# Reshaping an antibody interface with YedF

The target is YedF, a sulfurtransferase-like selenium metabolism protein. The site lies mainly on two helical stretches and nearby loops, where charged and polar side chains mingle with nonpolar ones. The binder is an antibody Fv, made of heavy and light variable domains.

Target sequence: MIRNVVLLTNTIIGSNDDPELGEKLILSFIYSLCNSPDDDLPSHIILYSKAAKLVTINDQLCTHFLELQHRKVSILVCGTCLDYYDIKKLLFGKVSNMLEIVSILNNSTKVIKP

Starting design: VH: QVQLVQSGAEVKKPGSSVKVSCKASGGSFRNDTISWVRQAPGQGLEWMGWIIPIQGIANYAQKFQGRVIITADESSNTAYMELNSLKSEDTAVYYCAKMVLIIDDDDDDPPAPALEIWGQGTMVTVSS VL: DIVLTQTPLSLPVSLGDQASISCRSSQSLLDSRHLVYYHWYLQKPGQSPKLLIYKASNRASGVPDRFSGSGSGTDFTLKISRVEAEDLGVYFCSQMQLPRRATFGAGTKLELK

All structures and changes in binding described here are computed predictions, and none has been observed experimentally. Numbering runs sequentially along each chain, without an antibody numbering scheme. Binder residues are marked heavy or light, and unmarked residues belong to the target.

At the start, heavy CDR-H1 reaches Glu23, Asp59 and Gln60, while CDR-H2 lies against Lys24, Leu27 and Tyr31. CDR-H3 extends from Asn58 and Thr63 toward Lys89 and Leu91, and the light chain meets Leu66, Glu67 and His70. Each design is built on the current lead, the best so far, and compared with it.

## Light Q97D

Under light Q97D, the predicted affinity of the binder does not move appreciably. Neither glutamine nor aspartate makes steady target contact from this CDR-L3 position, so the new negative charge has no evident partner. Contacts shift elsewhere: heavy Gln55 gains a hydrogen bond to His64, for example, while heavy Asn31 loses its backbone bond to Gln60. The starting design remains the current lead.

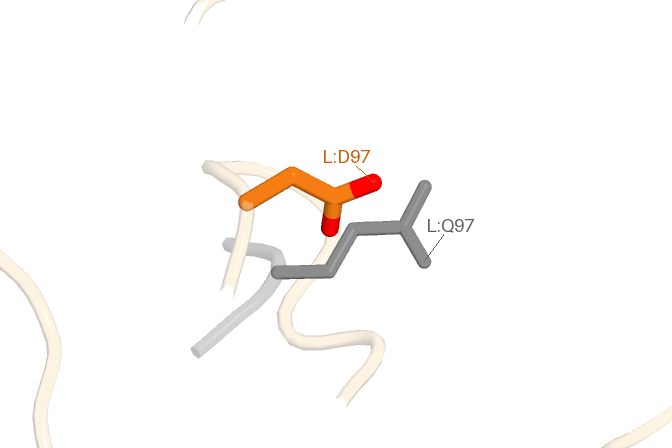
Light Q97D, with the old side chain in gray and the new one in orange; target residues, blue in these close-ups, are too distant to be drawn here. The close-ups each come from a single predicted structure, whose polar contacts are dashed; a bond that most other predictions lack is treated as absent in the text.

## Heavy I54T

The binder is changed by heavy I54T, with no net effect on predicted binding. In CDR-H2, the isoleucine packs against Glu23, Lys24 and Leu27, whereas the smaller, more polar threonine only grazes the last two. New contacts may compensate, including a salt bridge from heavy Glu74 to Lys24 and packing of heavy Asn31 on Leu27. The replacement is not kept.

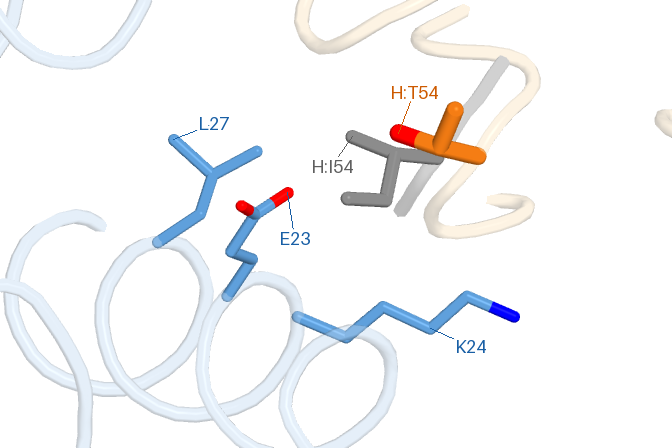
Heavy I54T beside target Glu23, Lys24 and Leu27.

## Heavy L101V + light S32F

This design combines heavy L101V + light S32F, and it is predicted to bind more loosely than the current lead. Heavy Leu101, in CDR-H3, packs against Asn58, Asp59, Cys62 and Thr63. Valine, one carbon shorter, retains only the packing and backbone hydrogen bond with Asn58. In CDR-L1, light Phe32 keeps the serine's backbone bond to His70 and adds nothing through its ring. The shortened reach of heavy Val101 is a plausible cause, although the pair cannot be separated, and both are dropped.

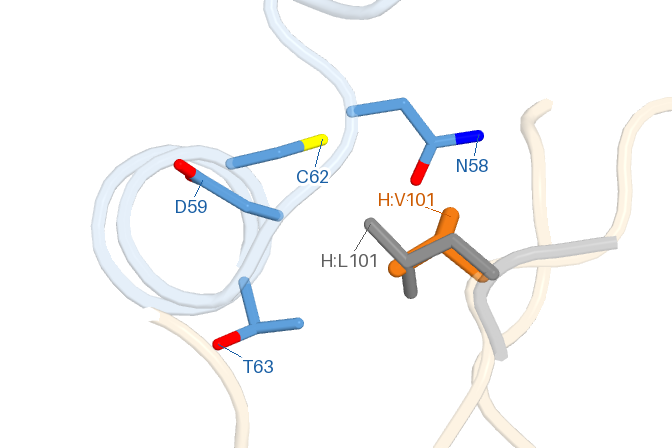
Heavy L101V with target Asn58, Asp59, Cys62 and Thr63.

## Light L98R + R100K

The light L98R + R100K variant's predicted affinity decreases sharply. In the current lead, light Leu98 rests on Thr63 and Glu67, and light Arg100 hydrogen-bonds to Asn35. The variant cannot be placed reliably on the target, so its contacts offer no explanation. Putting a long, charged side chain where leucine packs may be disruptive, but the lysine could also contribute. Neither CDR-L3 replacement is retained.

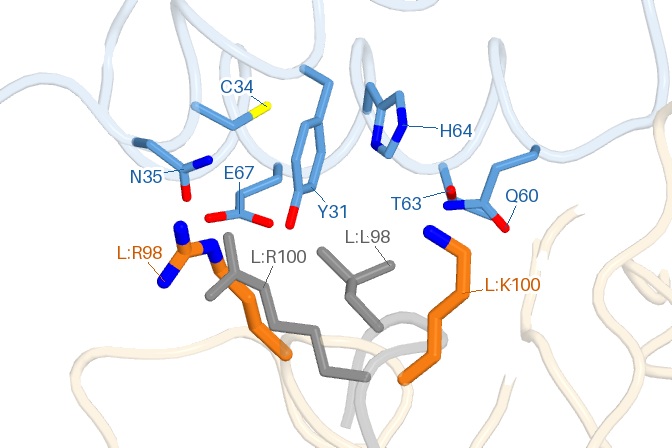
Light L98R + R100K, laid onto the earlier design's pose, near target Tyr31, Cys34, Asn35, Gln60, Thr63, His64 and Glu67.

## Heavy Q55L

Here heavy Q55L raises predicted binding. The CDR-H2 glutamine hydrogen-bonds to the backbone of Leu27 and packs against Leu27 and Tyr31. Leucine gives up the bond, keeps that packing and also reaches Ser28, while elsewhere heavy Leu101 loses contact with Asp59.

A polar group must shed water to enter an interface, and a hydrogen bond does not always repay that cost. This largely nonpolar patch therefore seems better suited to leucine. The design becomes the current lead.

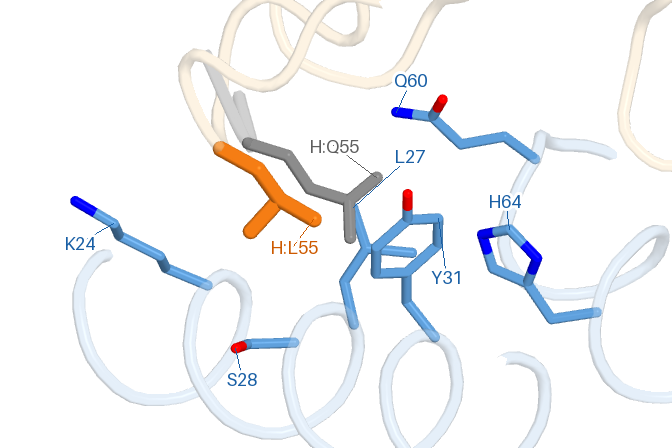
Heavy Q55L among target Lys24, Leu27, Ser28, Tyr31, Gln60 and His64.

## Heavy I57P

Under heavy I57P, predicted affinity moves downward. The isoleucine packs on Tyr31, but proline makes no steady target contact, and heavy Ile52 loses its hold on the same ring. Because proline restricts the backbone, it may reshape CDR-H2 as well as remove useful nonpolar surface. Heavy Ile57 stays.

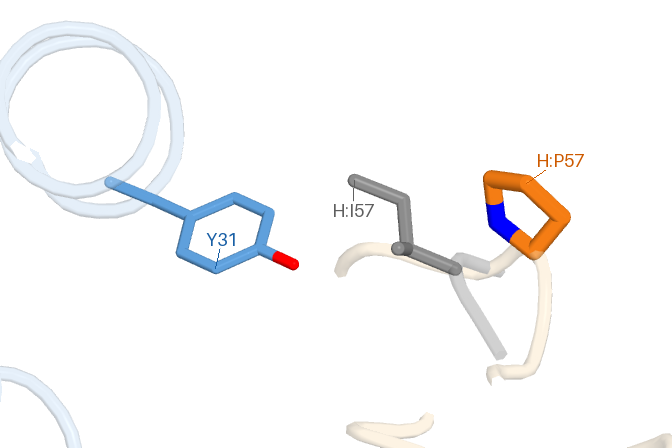
Heavy I57P next to target Tyr31.

## Light S32H

Changing the binder by light S32H leaves computed binding essentially unaltered. In the current lead, the serine only brushes His70, while the histidine forms a backbone hydrogen bond to it. Serine makes that bond in the starting design too, so it apparently needs no particular side chain. The replacement is set aside.

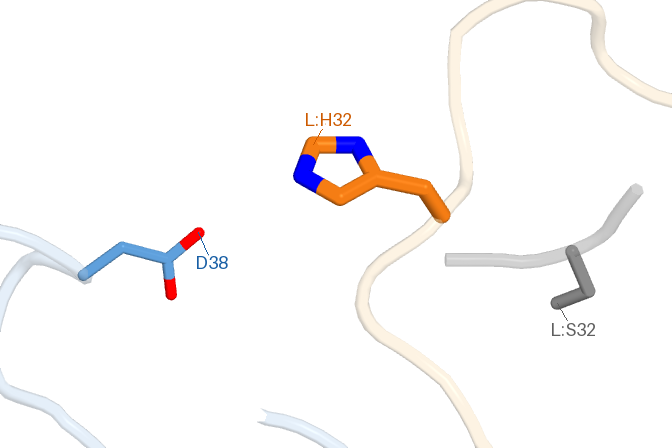
Light S32H near target Asp38, with the old binder laid onto the new pose.

## Light H34Q

With light H34Q, the design is expected to bind about as tightly as the current lead. The CDR-L1 histidine hydrogen-bonds to Glu67, whereas glutamine merely skims His70. Meanwhile, light Leu98 shifts its packing from Thr63 to Glu67. The lost bond appears to be worth little, perhaps because water can satisfy the glutamate instead. The current lead keeps light His34.

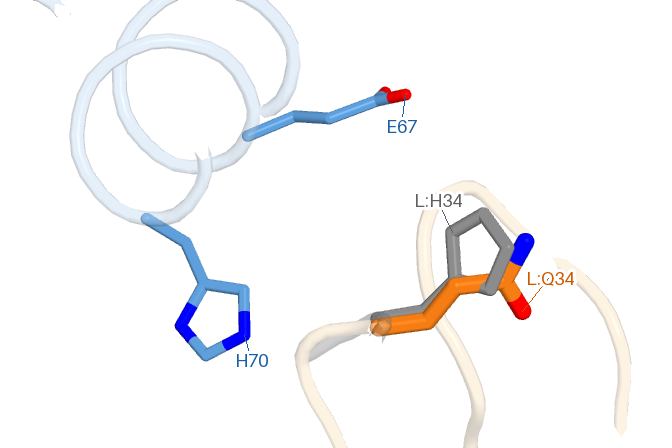
Light H34Q with target Glu67 and His70.

## Heavy N31H + light R100L

The heavy N31H + light R100L variant's predicted affinity increases. In CDR-H1, heavy Asn31 has only faint contact with Glu23, Asp59 and Gln60 in the current lead. Histidine hydrogen-bonds to Glu23, packs on Asp59 and makes a backbone-to-backbone bond with Gln60. Heavy Leu101 also regains Asp59.

Light Arg100, by now bonded to Gln60 and His64, gives way to a leucine that scarcely reaches Gln60. Either the histidine's contacts or the removal of a charge from the interface could help, and this design alone cannot say which. Both replacements enter the current lead.

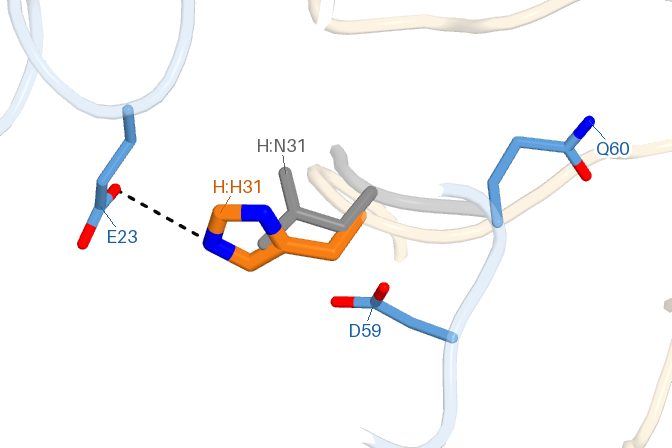
Heavy N31H with target Glu23, Asp59 and Gln60.

## Light L98K

Here light L98K lowers predicted binding. Leucine packs on Thr63, whereas lysine lies against Cys34 and Glu67 and hydrogen-bonds to the Cys34 backbone. Its positive charge ends up near Arg71. Light Arg33 also approaches Arg71, though it gains a salt bridge to Asp38, and CDR-H3 loses packing on Asp59 and Lys89. Charge repulsion and lost packing probably outweigh the new bonds, so light Leu98 stays.

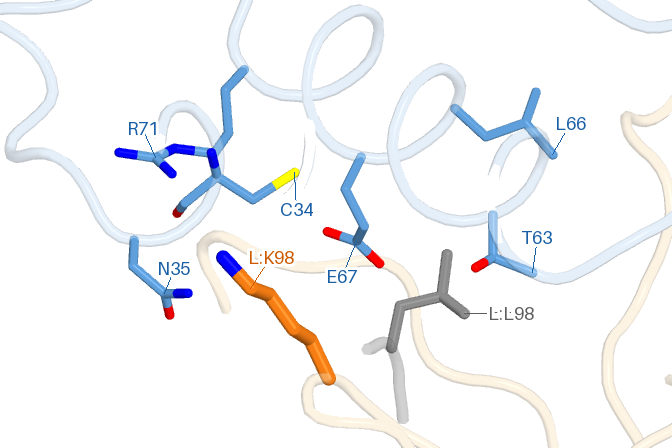
Light L98K among target Cys34, Asn35, Thr63, Leu66, Glu67 and Arg71.

## Heavy H31N

Under heavy H31N, which restores the original residue, predicted affinity holds about level. Asparagine preserves the packing on Asp59 and the backbone bond to Gln60, but lacks the hydrogen bond to Glu23. That bond thus seems dispensable, and the earlier paired gain probably owes more to light R100L, despite the leucine's scant contact. The current lead retains heavy His31.

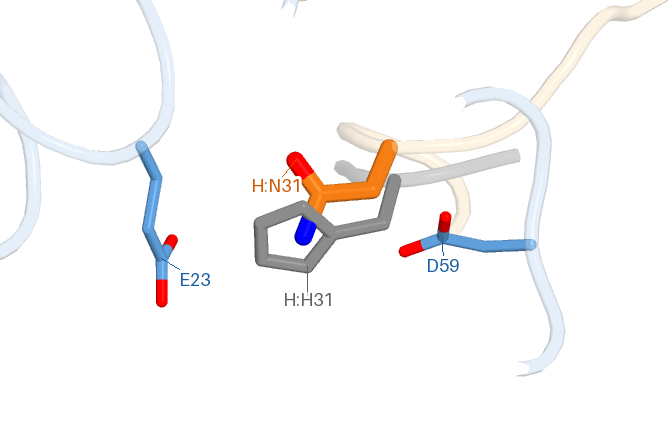
Heavy H31N beside target Glu23 and Asp59.

## Heavy L101H + P113K

The binder is changed by heavy L101H + P113K, and severe impairment of binding is predicted. Heavy His101 hydrogen-bonds to Asn58 and Thr63 and keeps most of the leucine's packing, except on Asp59. Heavy Pro113 has no steady target contact, but lysine there bonds to Gln60 and Thr63 and packs on the latter.

Elsewhere, heavy Trp50 loses Tyr31, heavy Met99 loses Thr63, and light Arg33 nears the like charge of Arg71. Burying polar groups may be costly here, and removing proline may loosen CDR-H3. The individual effects are unresolved, and both replacements are discarded.

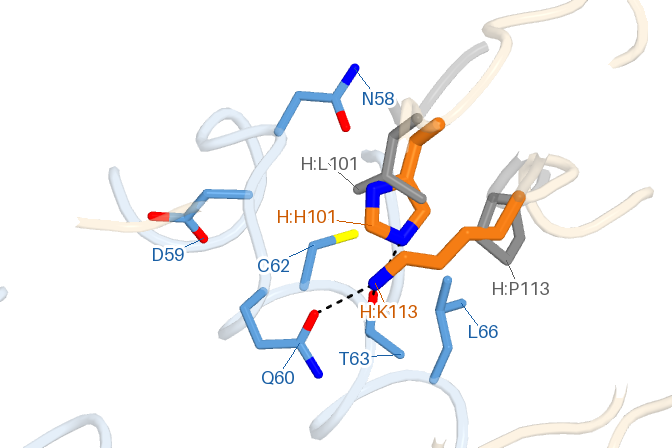
Heavy L101H + P113K with target Asn58, Asp59, Gln60, Cys62, Thr63 and Leu66.

## Light Y37S + L98N

The design carrying light Y37S + L98N is modelled as a looser binder than the current lead. Light Asn98 packs on Glu67 in place of the leucine's Thr63. Neither tyrosine nor serine at light position 37 steadily touches the target, although the lost ring might support nearby loops.

Light Leu35 gains a backbone bond to Glu67 and heavy Ile103 gains Asn58, but CDR-H3 again loses Asp59 and Lys89, and light Arg33 approaches Arg71. The resemblance to light L98K suggests that losing the leucine matters even without an added charge, though light Y37S may share responsibility. Neither is kept.

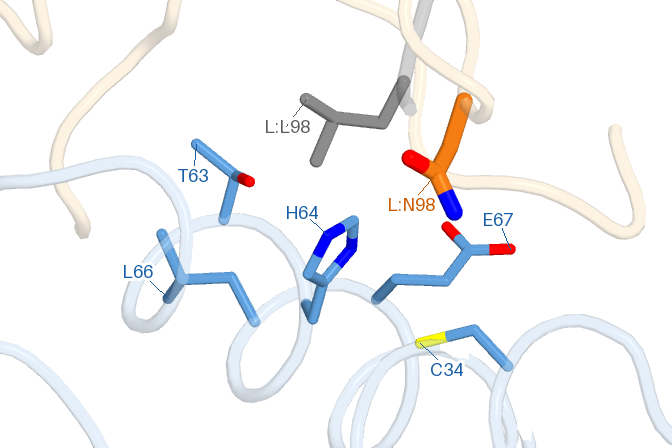
Light L98N near target Cys34, Thr63, His64, Leu66 and Glu67.

## Heavy I54L + light R33K

The heavy I54L + light R33K variant's computed affinity increases. Heavy Leu54 keeps the packing on Lys24 and Leu27 but leaves Glu23. Light Lys33, like the arginine, only grazes Glu67 and His70, and it also brushes Arg71. Heavy Arg30 gains packing on Glu20 and heavy Ile103 on Asn58, while heavy His31 loses its bond to Glu23.

The replaced residues' own contacts do not explain the gain, which may come from small adjustments in neighboring loops. Both replacements pass into the current lead, with neither credited alone.

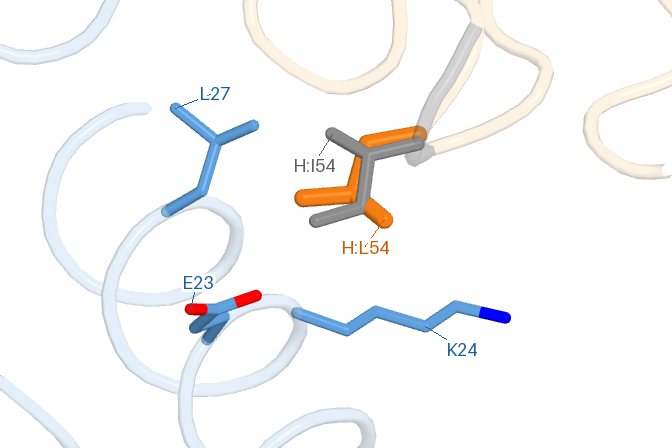
Heavy I54L beside target Glu23, Lys24 and Leu27.

## Heavy H31R + light L98K

Here heavy H31R + light L98K lowers predicted binding. Heavy Arg31 keeps the histidine's packing on Asp59 and backbone bond to Gln60, adds a salt bridge to Asp59, and trades Glu23 for Leu27 and Leu61. Light Lys98 gives up Thr63 and makes only glancing contact with Cys34 and Glu67. Heavy Arg30 also loses Glu20, and heavy Ile103 loses Lys89.

Light L98K is already unfavorable alone in an earlier lead, so the arginine need not be harmful, but its salt bridge does not rescue the pair. Both are dropped.

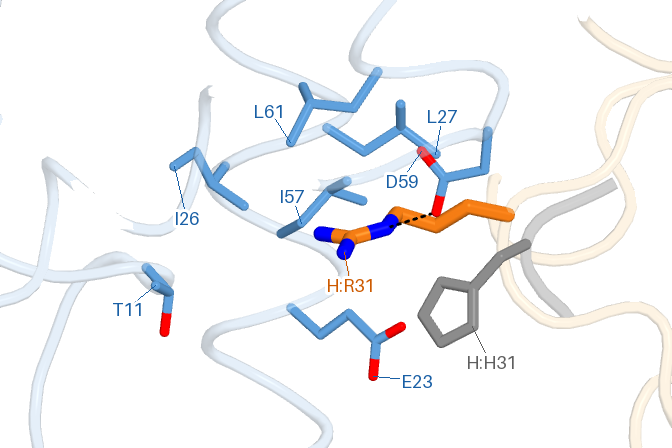
Heavy H31R among target Thr11, Glu23, Ile26, Leu27, Ile57, Asp59 and Leu61.

## The final design

The best design carries heavy N31H + I54L + Q55L and light R33K + R100L. It is predicted to bind far better than the starting design, and its interface is modelled with confidence.

Final design: VH: QVQLVQSGAEVKKPGSSVKVSCKASGGSFRHDTISWVRQAPGQGLEWMGWIIPLLGIANYAQKFQGRVIITADESSNTAYMELNSLKSEDTAVYYCAKMVLIIDDDDDDPPAPALEIWGQGTMVTVSS VL: DIVLTQTPLSLPVSLGDQASISCRSSQSLLDSKHLVYYHWYLQKPGQSPKLLIYKASNRASGVPDRFSGSGSGTDFTLKISRVEAEDLGVYFCSQMQLPLRATFGAGTKLELK

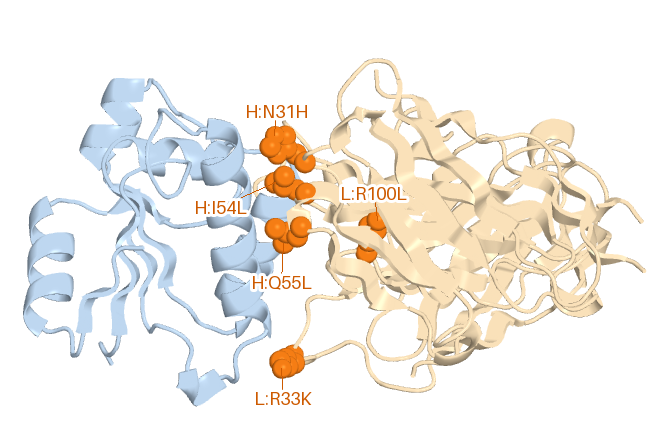
The whole final complex, with the target in pale blue, the binder in pale orange and the side chains that differ from the start as orange spheres.

## What the predictions favor against YedF

The predictions favor nonpolar packing on both helical stretches. Around Leu27 and Tyr31, that means leucine at heavy 55 and isoleucine at heavy 57, alongside heavy Trp50, Ile52 and Leu54. Around Thr63, it means leucine at light 98 and probably at heavy 101, with heavy Met99 nearby. Heavy Ile103, heavy Pro111 and light Leu35 extend the packing to Leu91 and Leu66, though they are untested.

Polar contacts complete the interface: heavy Arg30 pairs with Glu23, and heavy Thr33 and the backbone of heavy 31 bond to Gln60. Histidine and asparagine serve about equally at heavy 31, and light 32 and 34 also allow some variation. At light 100, leucine appears preferable to arginine.

The predictions disfavor proline at heavy 57, charged or polar residues at light 98, and probably smaller or polar ones at heavy 101. New positive charge close to Arg71 also warrants caution, as does giving up the packing around Thr63 for additional hydrogen bonds.